# Side-chain swaps in a nanobody against an HTH cro/C1-type protein

The target, an HTH cro/C1-type domain-containing protein from Pseudomonadota: MNAPTDVQIINDADGKPAFVVIPYAQYLAQKIEPDLIPHEVVSRIVDGATPIRAWREHLNLTQDEVAKRMGITQPAFAQQETVSKPRKATREKIAAAFGITANQLEL

The starting nanobody (VHH): QLQLVESGGGLVQAGGSLRLSCTASGSIDLAGWFRQGPGKEREFVAVIRFSDDKKNYVDSVKGRFTISRDNAKNTLYLQMNSLKSEDTAVYYCAALRDLGGGYASYWGKGTRVTVSS

The predicted pose of the binder on its target:
Amino acid sequence: MNAPTDVQIINDADGKPAFVVIPYAQYLAQKIEPDLIPHEVVSRIVDGATPIRAWREHLNLTQDEVAKRMGITQPAFAQQETVSKPRKATREKIAAAFGITANQLEL
Amino acid sequence: QLQLVESGGGLVQAGGSLRLSCTASGSIDLAGWFRQGPGKEREFVAVIRFSDDKKNYVDSVKGRFTISRDNAKNTLYLQMNSLKSEDTAVYYCAALRDLGGGYASYWGKGTRVTVSS
């Protein structure tokens, strides 16, 4: 069965939802879904921000924090952030630092 | 899923004009053109937001290329004037569709533009 018939929610001691139980097939189908780009990110890009800057600001990350994750200096990241068409390798490294897929940065 | 079909590519002499079209199988919220020249990485060319016609272009095409759309036909256009040999590329249509929780992106297969001197 490829669609859930039941979704079980397990609450914590305070009565707040803590866990969701879904069928394994549904879990796998979610991993195949196209990665969505948040409305805020797209709005910033349309307003002229580079995809990298739009994502960083959306994720509430500083340039220094991203640079740390990438193992580079903050000025090096700041320069990369101004590039509207980063090379594939750079795009992949930045996507990993953001915790997103490279496809989500292609715009 | 949304399918995008580009058309209008061809061989054109430098200084000439060409109009590209991209027709989607459904509604589009934001769309644009990208291009990939021989031995080069894909680069952004132009983008348009369908709701309010807001547009942006890469500097190298400003004043020469015009992006437009026909929302009723789910169609995106790129009018390319004053073509140069460096405009030679495969041109790809890209579209974003709002799924409510965010945008999903879609890409066409491309149409070839060759500008001869």

The target site has a nonpolar middle, including Leu36, Ile37, Val42, Val46 and Leu107, bordered by His39 and charged residues such as Lys85, Arg87 and Glu106. Numbering is sequential along each chain and follows no antibody scheme.

All structures and effects here are model predictions, untested by experiment. Each mutant is built on the running best and compared with it.

## 1. Ser105 to Leu

Predicted affinity increases greatly, and the mutant becomes the running best. The binder's serine only grazes target Asn103, whereas leucine rests against Ile37 and Leu107. Binder Leu30 also gains contact with target Val42. The benefit probably comes from covering nonpolar surface that a small polar residue leaves open.

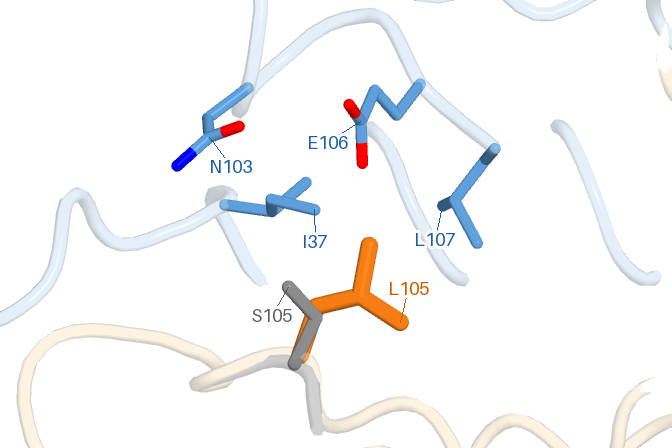
Ser105 (gray) to Leu (orange), with target Ile37, Asn103, Glu106 and Leu107 in blue. Throughout, dashed lines are the polar contacts of just the one model drawn; the text counts only contacts that most of the models share.

## 2. Leu96 to Val

The result is a large predicted loss, so Leu96 stays. Leucine lies against target Val42, and the shorter valine may fail to reach it. The model cannot place this mutant reliably, however, so no new contacts are available to support that reading.

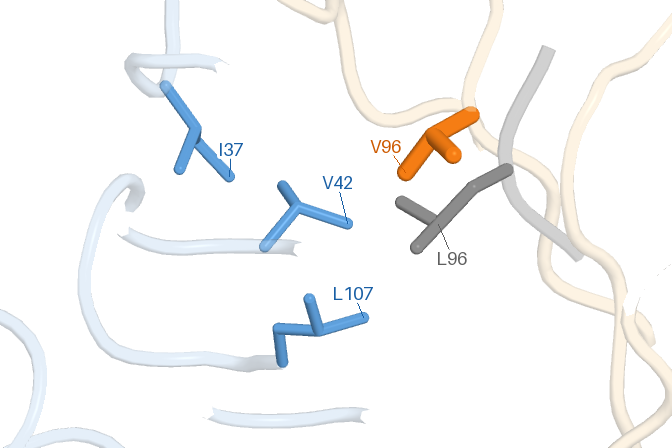
Leu96 to Val, with target Ile37, Val42 and Leu107.

## 3. Leu99 to Arg

The modelled interaction gets stronger, and Arg99 is carried forward. Arginine keeps leucine's contact with target Leu36 and adds a salt bridge to Glu33. It seems well suited to this boundary, offering a hydrocarbon stem to one neighbour and a positive tip to the other.

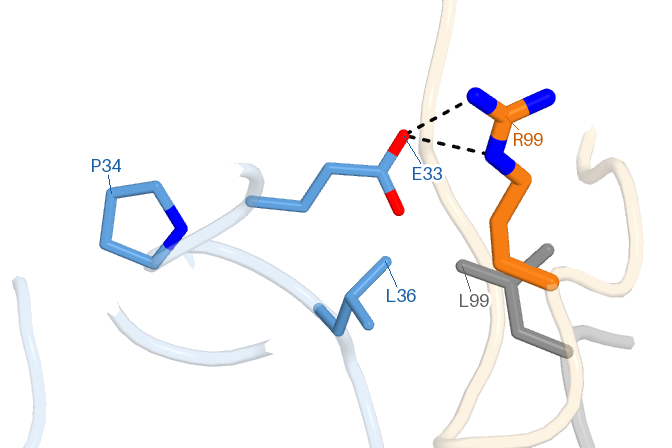
Leu99 to Arg, beside target Glu33, Pro34 and Leu36.

## 4. Leu96 to Ile

By the model, this mutant is much less likely to bind, and it is set aside. In the running best, leucine touches target Val42 and Leu107; isoleucine retains only Leu107. Binder Trp107 gains a hydrogen bond to target Glu106, but binder Leu30, Phe34 and Glu41 lose their respective links to Val42, Leu107 and Arg91. Since the isomers match in size, shape is the likely cause: isoleucine, like valine, branches next to the backbone.

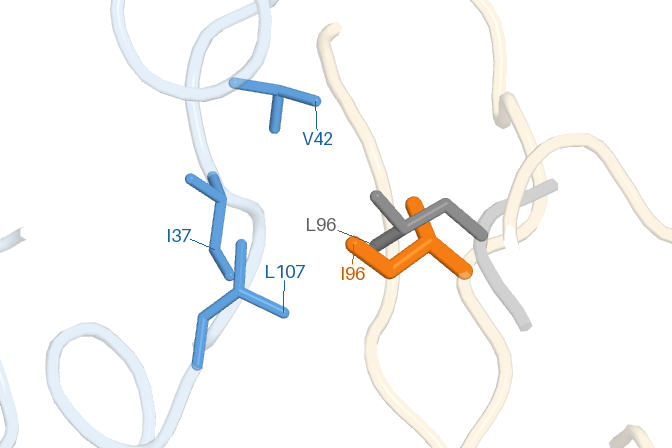
Leu96 to Ile, with target Ile37, Val42 and Leu107.

## 5. Leu30 to Val

The predicted effect is positive, and Val30 joins the running best. Both side chains touch target Val42, while binder Arg49 now settles against target Val46. The smaller residue may let its surroundings fit more closely, though its own contacts do not explain the gain.

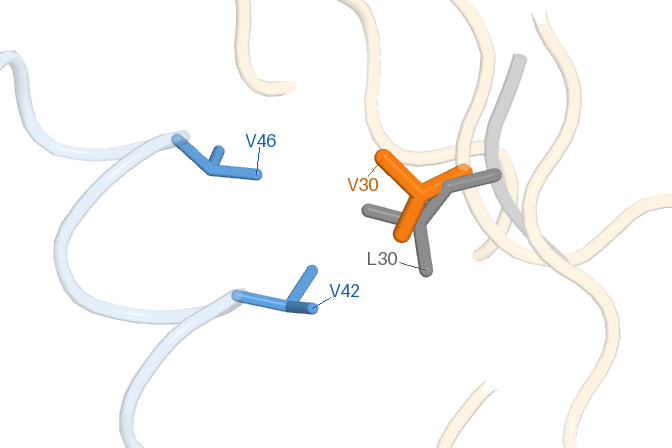
Leu30 to Val, near target Val42 and Val46.

## 6. Arg49 to Lys

Predicted affinity is about the same, and Arg49 remains. Lysine keeps the positive charge but only brushes target Val46, against which arginine rests. That contact apparently contributes little, making it a doubtful explanation for the previous gain.

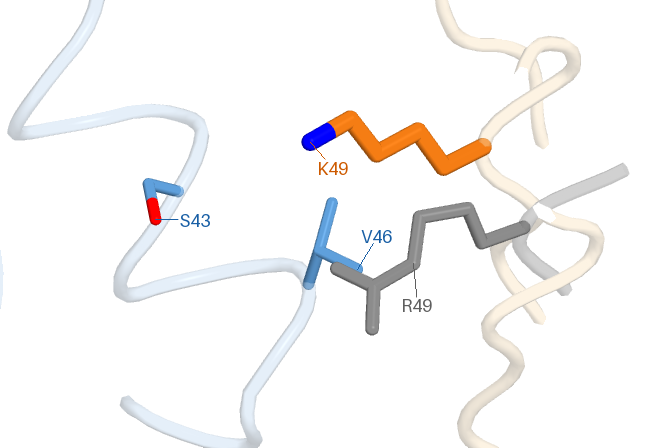
Arg49 to Lys, with target Ser43 and Val46.

## 7. Gly101 to Met

The predicted effect is neutral, so glycine stays. Glycine scarcely meets target Leu36 and His39, while methionine reaches Gln26 and Ala29. Binder Arg99 also lies closer against target Glu33. The added contact at the periphery may only repay the cost of ordering a flexible side chain.

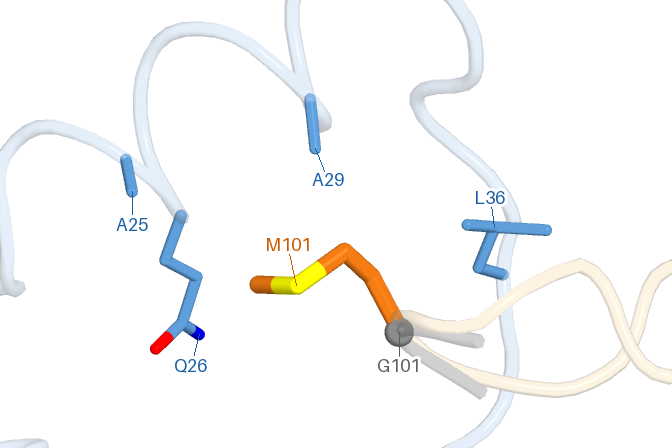
Gly101 to Met, with target Ala25, Gln26, Ala29 and Leu36.

## 8. Ala104 to Ser

The modelled interaction hardly changes, and Ala104 is retained. Either residue just skims target Leu36, suggesting that a small side chain here can be polar or nonpolar. Binder Arg99 again adds packing with target Glu33, without evident benefit.

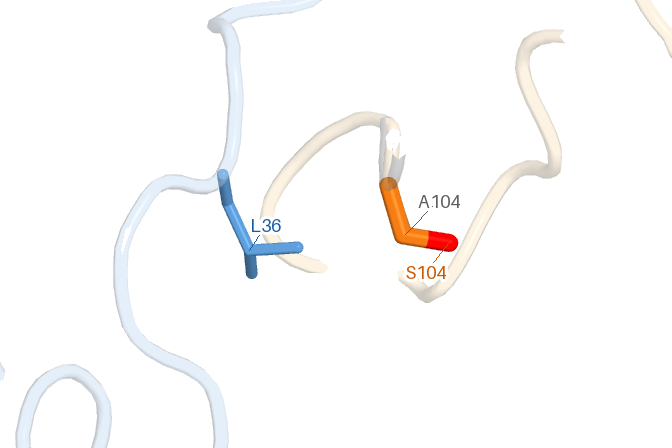
Ala104 to Ser, beside target Leu36.

## 9. Val30 to Phe

Predicted affinity decreases, leaving Val30 in place. The ring keeps contact with target Val42 and extends to Val46, while binder Arg49 loses its contact with Val46. Valine outranks both leucine and phenylalanine, so this position appears to favor compactness over reach.

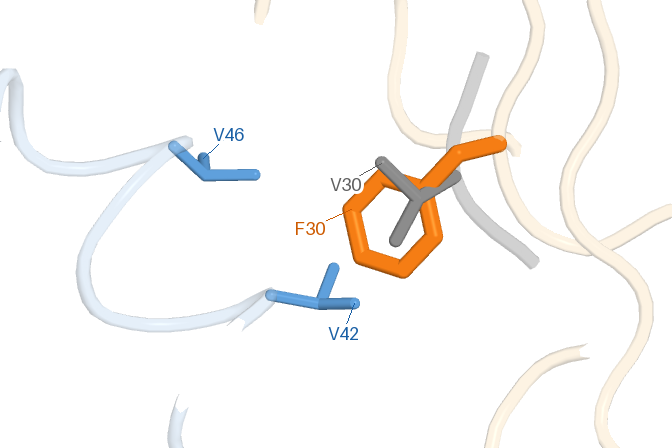
Val30 to Phe, with target Val42 and Val46.

## 10. Tyr103 to Phe

The mutant is about as likely to bind, by the model, and Tyr103 stays. Both rings lie against target His39 and Val42, and both residues form a backbone-to-backbone hydrogen bond with Ile37. The tyrosine hydroxyl thus seems dispensable.

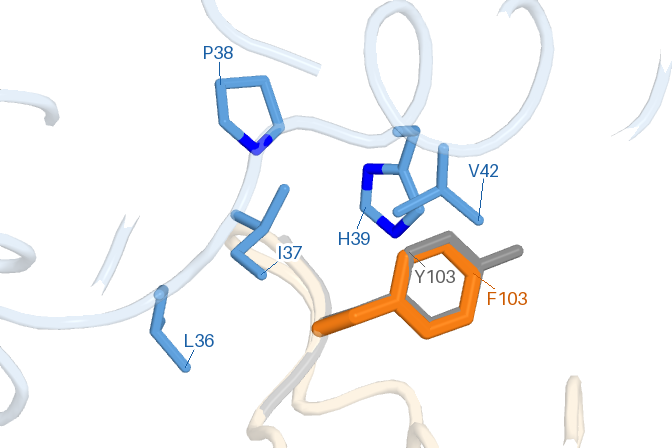
Tyr103 to Phe, with target Leu36 through His39 and Val42.

## 11. Tyr103 to Asp

The modelled interaction gets much weaker, and the swap is dropped. The backbone bond to target Ile37 survives, but packing against His39 and Val42 disappears, and the carboxylate sits near the like charge of Glu33. Lost packing and repulsion probably both contribute.

The wider interface shifts too. Binder Asp29 and Arg49 gain hydrogen bonds to target His39 and Ser43, respectively, while binder Asn56 and Asp98 lose theirs to the Val46 backbone and His39. Binder Glu41 no longer rests against target Arg87.

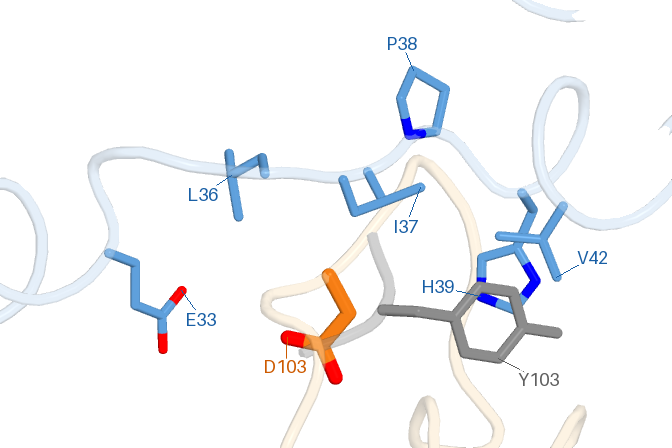
Tyr103 to Asp, with target residues including Glu33, Ile37, His39 and Val42.

## 12. Ala104 to Pro

The predicted effect is strongly negative, so alanine is kept. Proline presses on target Leu36, which alanine only grazes, and binder Val30 gains contact with target Val46. However, binder Arg99 and Trp107 lose their packing against target Leu36 and Glu106, respectively. As serine is tolerated, proline's rigid ring may be distorting the loop between Tyr103 and Leu105.

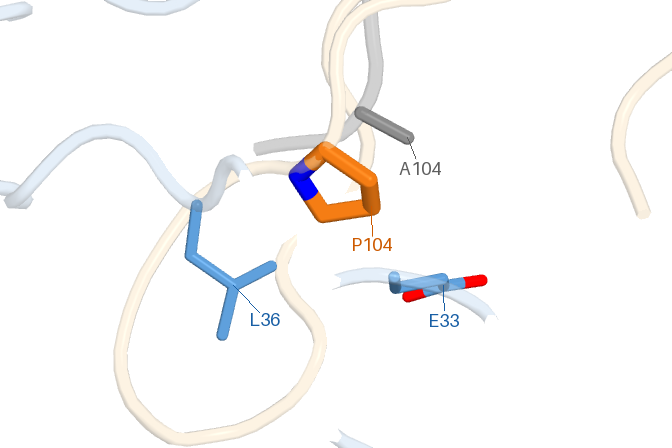
Ala104 to Pro, near target Glu33 and Leu36.

## 13. Tyr103 to Met

There is no clear predicted gain or loss, and tyrosine remains. Methionine preserves the backbone bond to target Ile37 and the contacts with His39 and Val42. Binder Val30 and Arg99 add packing with target Val46 and Glu33, respectively. Taken with phenylalanine and aspartate, this suggests that the position needs nonpolar bulk, which need not be aromatic.

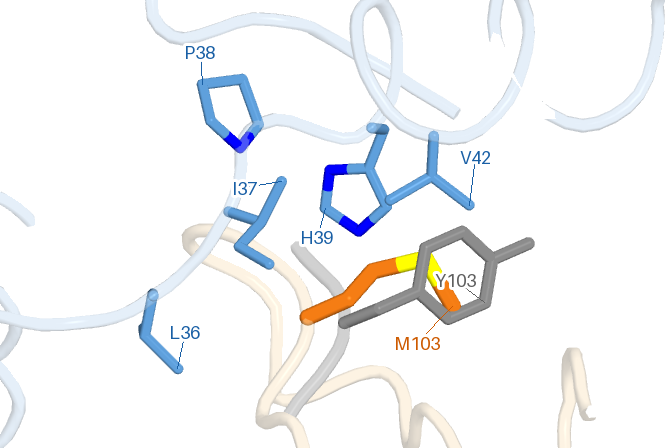
Tyr103 to Met, with target Leu36 through His39 and Val42.

## 14. Val47 to Trp

Predicted affinity holds roughly steady, and Val47 stays. Valine touches target Val46, whereas tryptophan meets Ile45 and Leu107. Binder Val30 picks up contact with Val46, but binder Asn56 loses its hydrogen bond to that residue's backbone. These changes plausibly cancel.

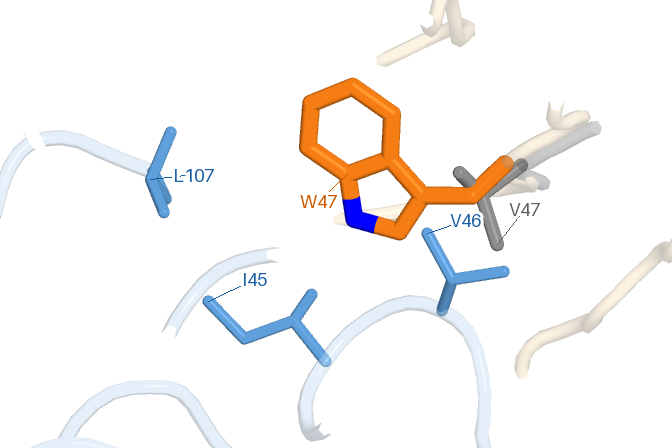
Val47 to Trp, with target Ile45, Val46 and Leu107.

## 15. Arg49 to Gln

The modelled interaction is essentially unchanged, and the running best stands. Glutamine reduces arginine's contact with target Val46 to a light touch, while binder Arg99 adds packing with target Glu33. Together with lysine, it suggests that neither charge nor close packing matters much at position 49.

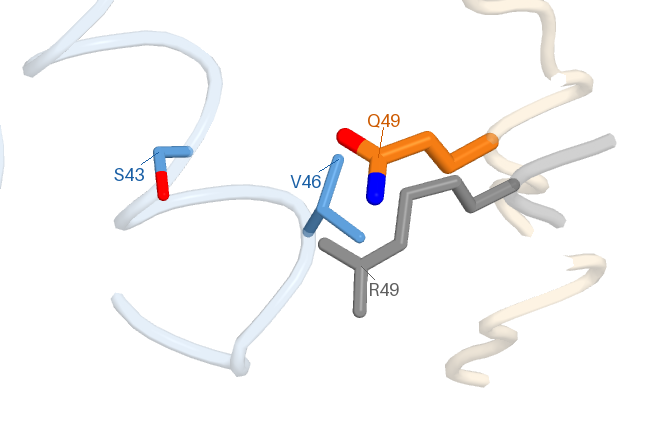
Arg49 to Gln, near target Ser43 and Val46.

## 16. Leu105 to Phe

This swap brings a predicted loss and is not kept. Leucine spans target Ile37 and Leu107, but phenylalanine holds only Ile37, and binder Arg42 loses its salt bridge to target Glu106. Serine seems too small and polar for this spot, and the flat ring too bulky or poorly shaped.

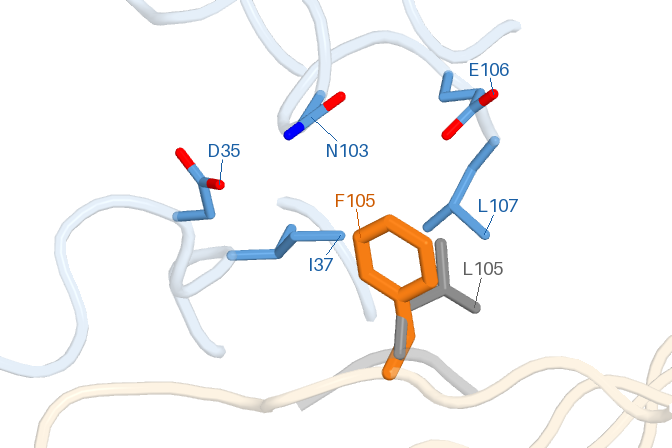
Leu105 to Phe, with target Asp35, Ile37, Asn103, Glu106 and Leu107.

## The best design and what the target wants

The best design overall is mutant 5, which combines Ser105 to Leu, Leu99 to Arg and Leu30 to Val. Its interface is modelled with confidence, and its predicted affinity is far above that of the start.

Its sequence: QLQLVESGGGLVQAGGSLRLSCTASGSIDVAGWFRQGPGKEREFVAVIRFSDDKKNYVDSVKGRFTISRDNAKNTLYLQMNSLKSEDTAVYYCAALRDRGGGYALYWGKGTRVTVSS

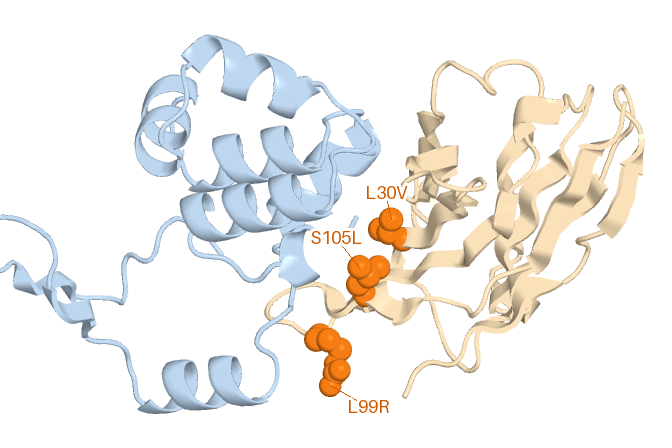
The final complex, with the target pale blue, the binder pale orange and the swapped side chains Val30, Arg99 and Leu105 as orange spheres.

The predictions favor closely fitted nonpolar side chains over target Ile37, Val42 and Leu107. On the binder, that means leucine at 96 and 105, a compact valine at 30, and tyrosine, phenylalanine or methionine at 103, whose backbone pairs with target Ile37.

At the rim, they favor Arg99, which meets both Leu36 and Glu33 of the target. The final model also has salt bridges from binder Glu41 and Arg42 to target Arg91 and Glu106, and hydrogen bonds from binder Asn56, Asp98 and Trp107, though no swap tests these directly. Binder positions 47, 49 and 101 tolerate the alternatives tried.

The predictions disfavor branching next to the backbone at binder position 96, phenylalanine at 30 or 105, aspartate at 103 and proline at 104. Overall, they reward fit in the nonpolar middle and complementary charge at its edge more than added contact alone.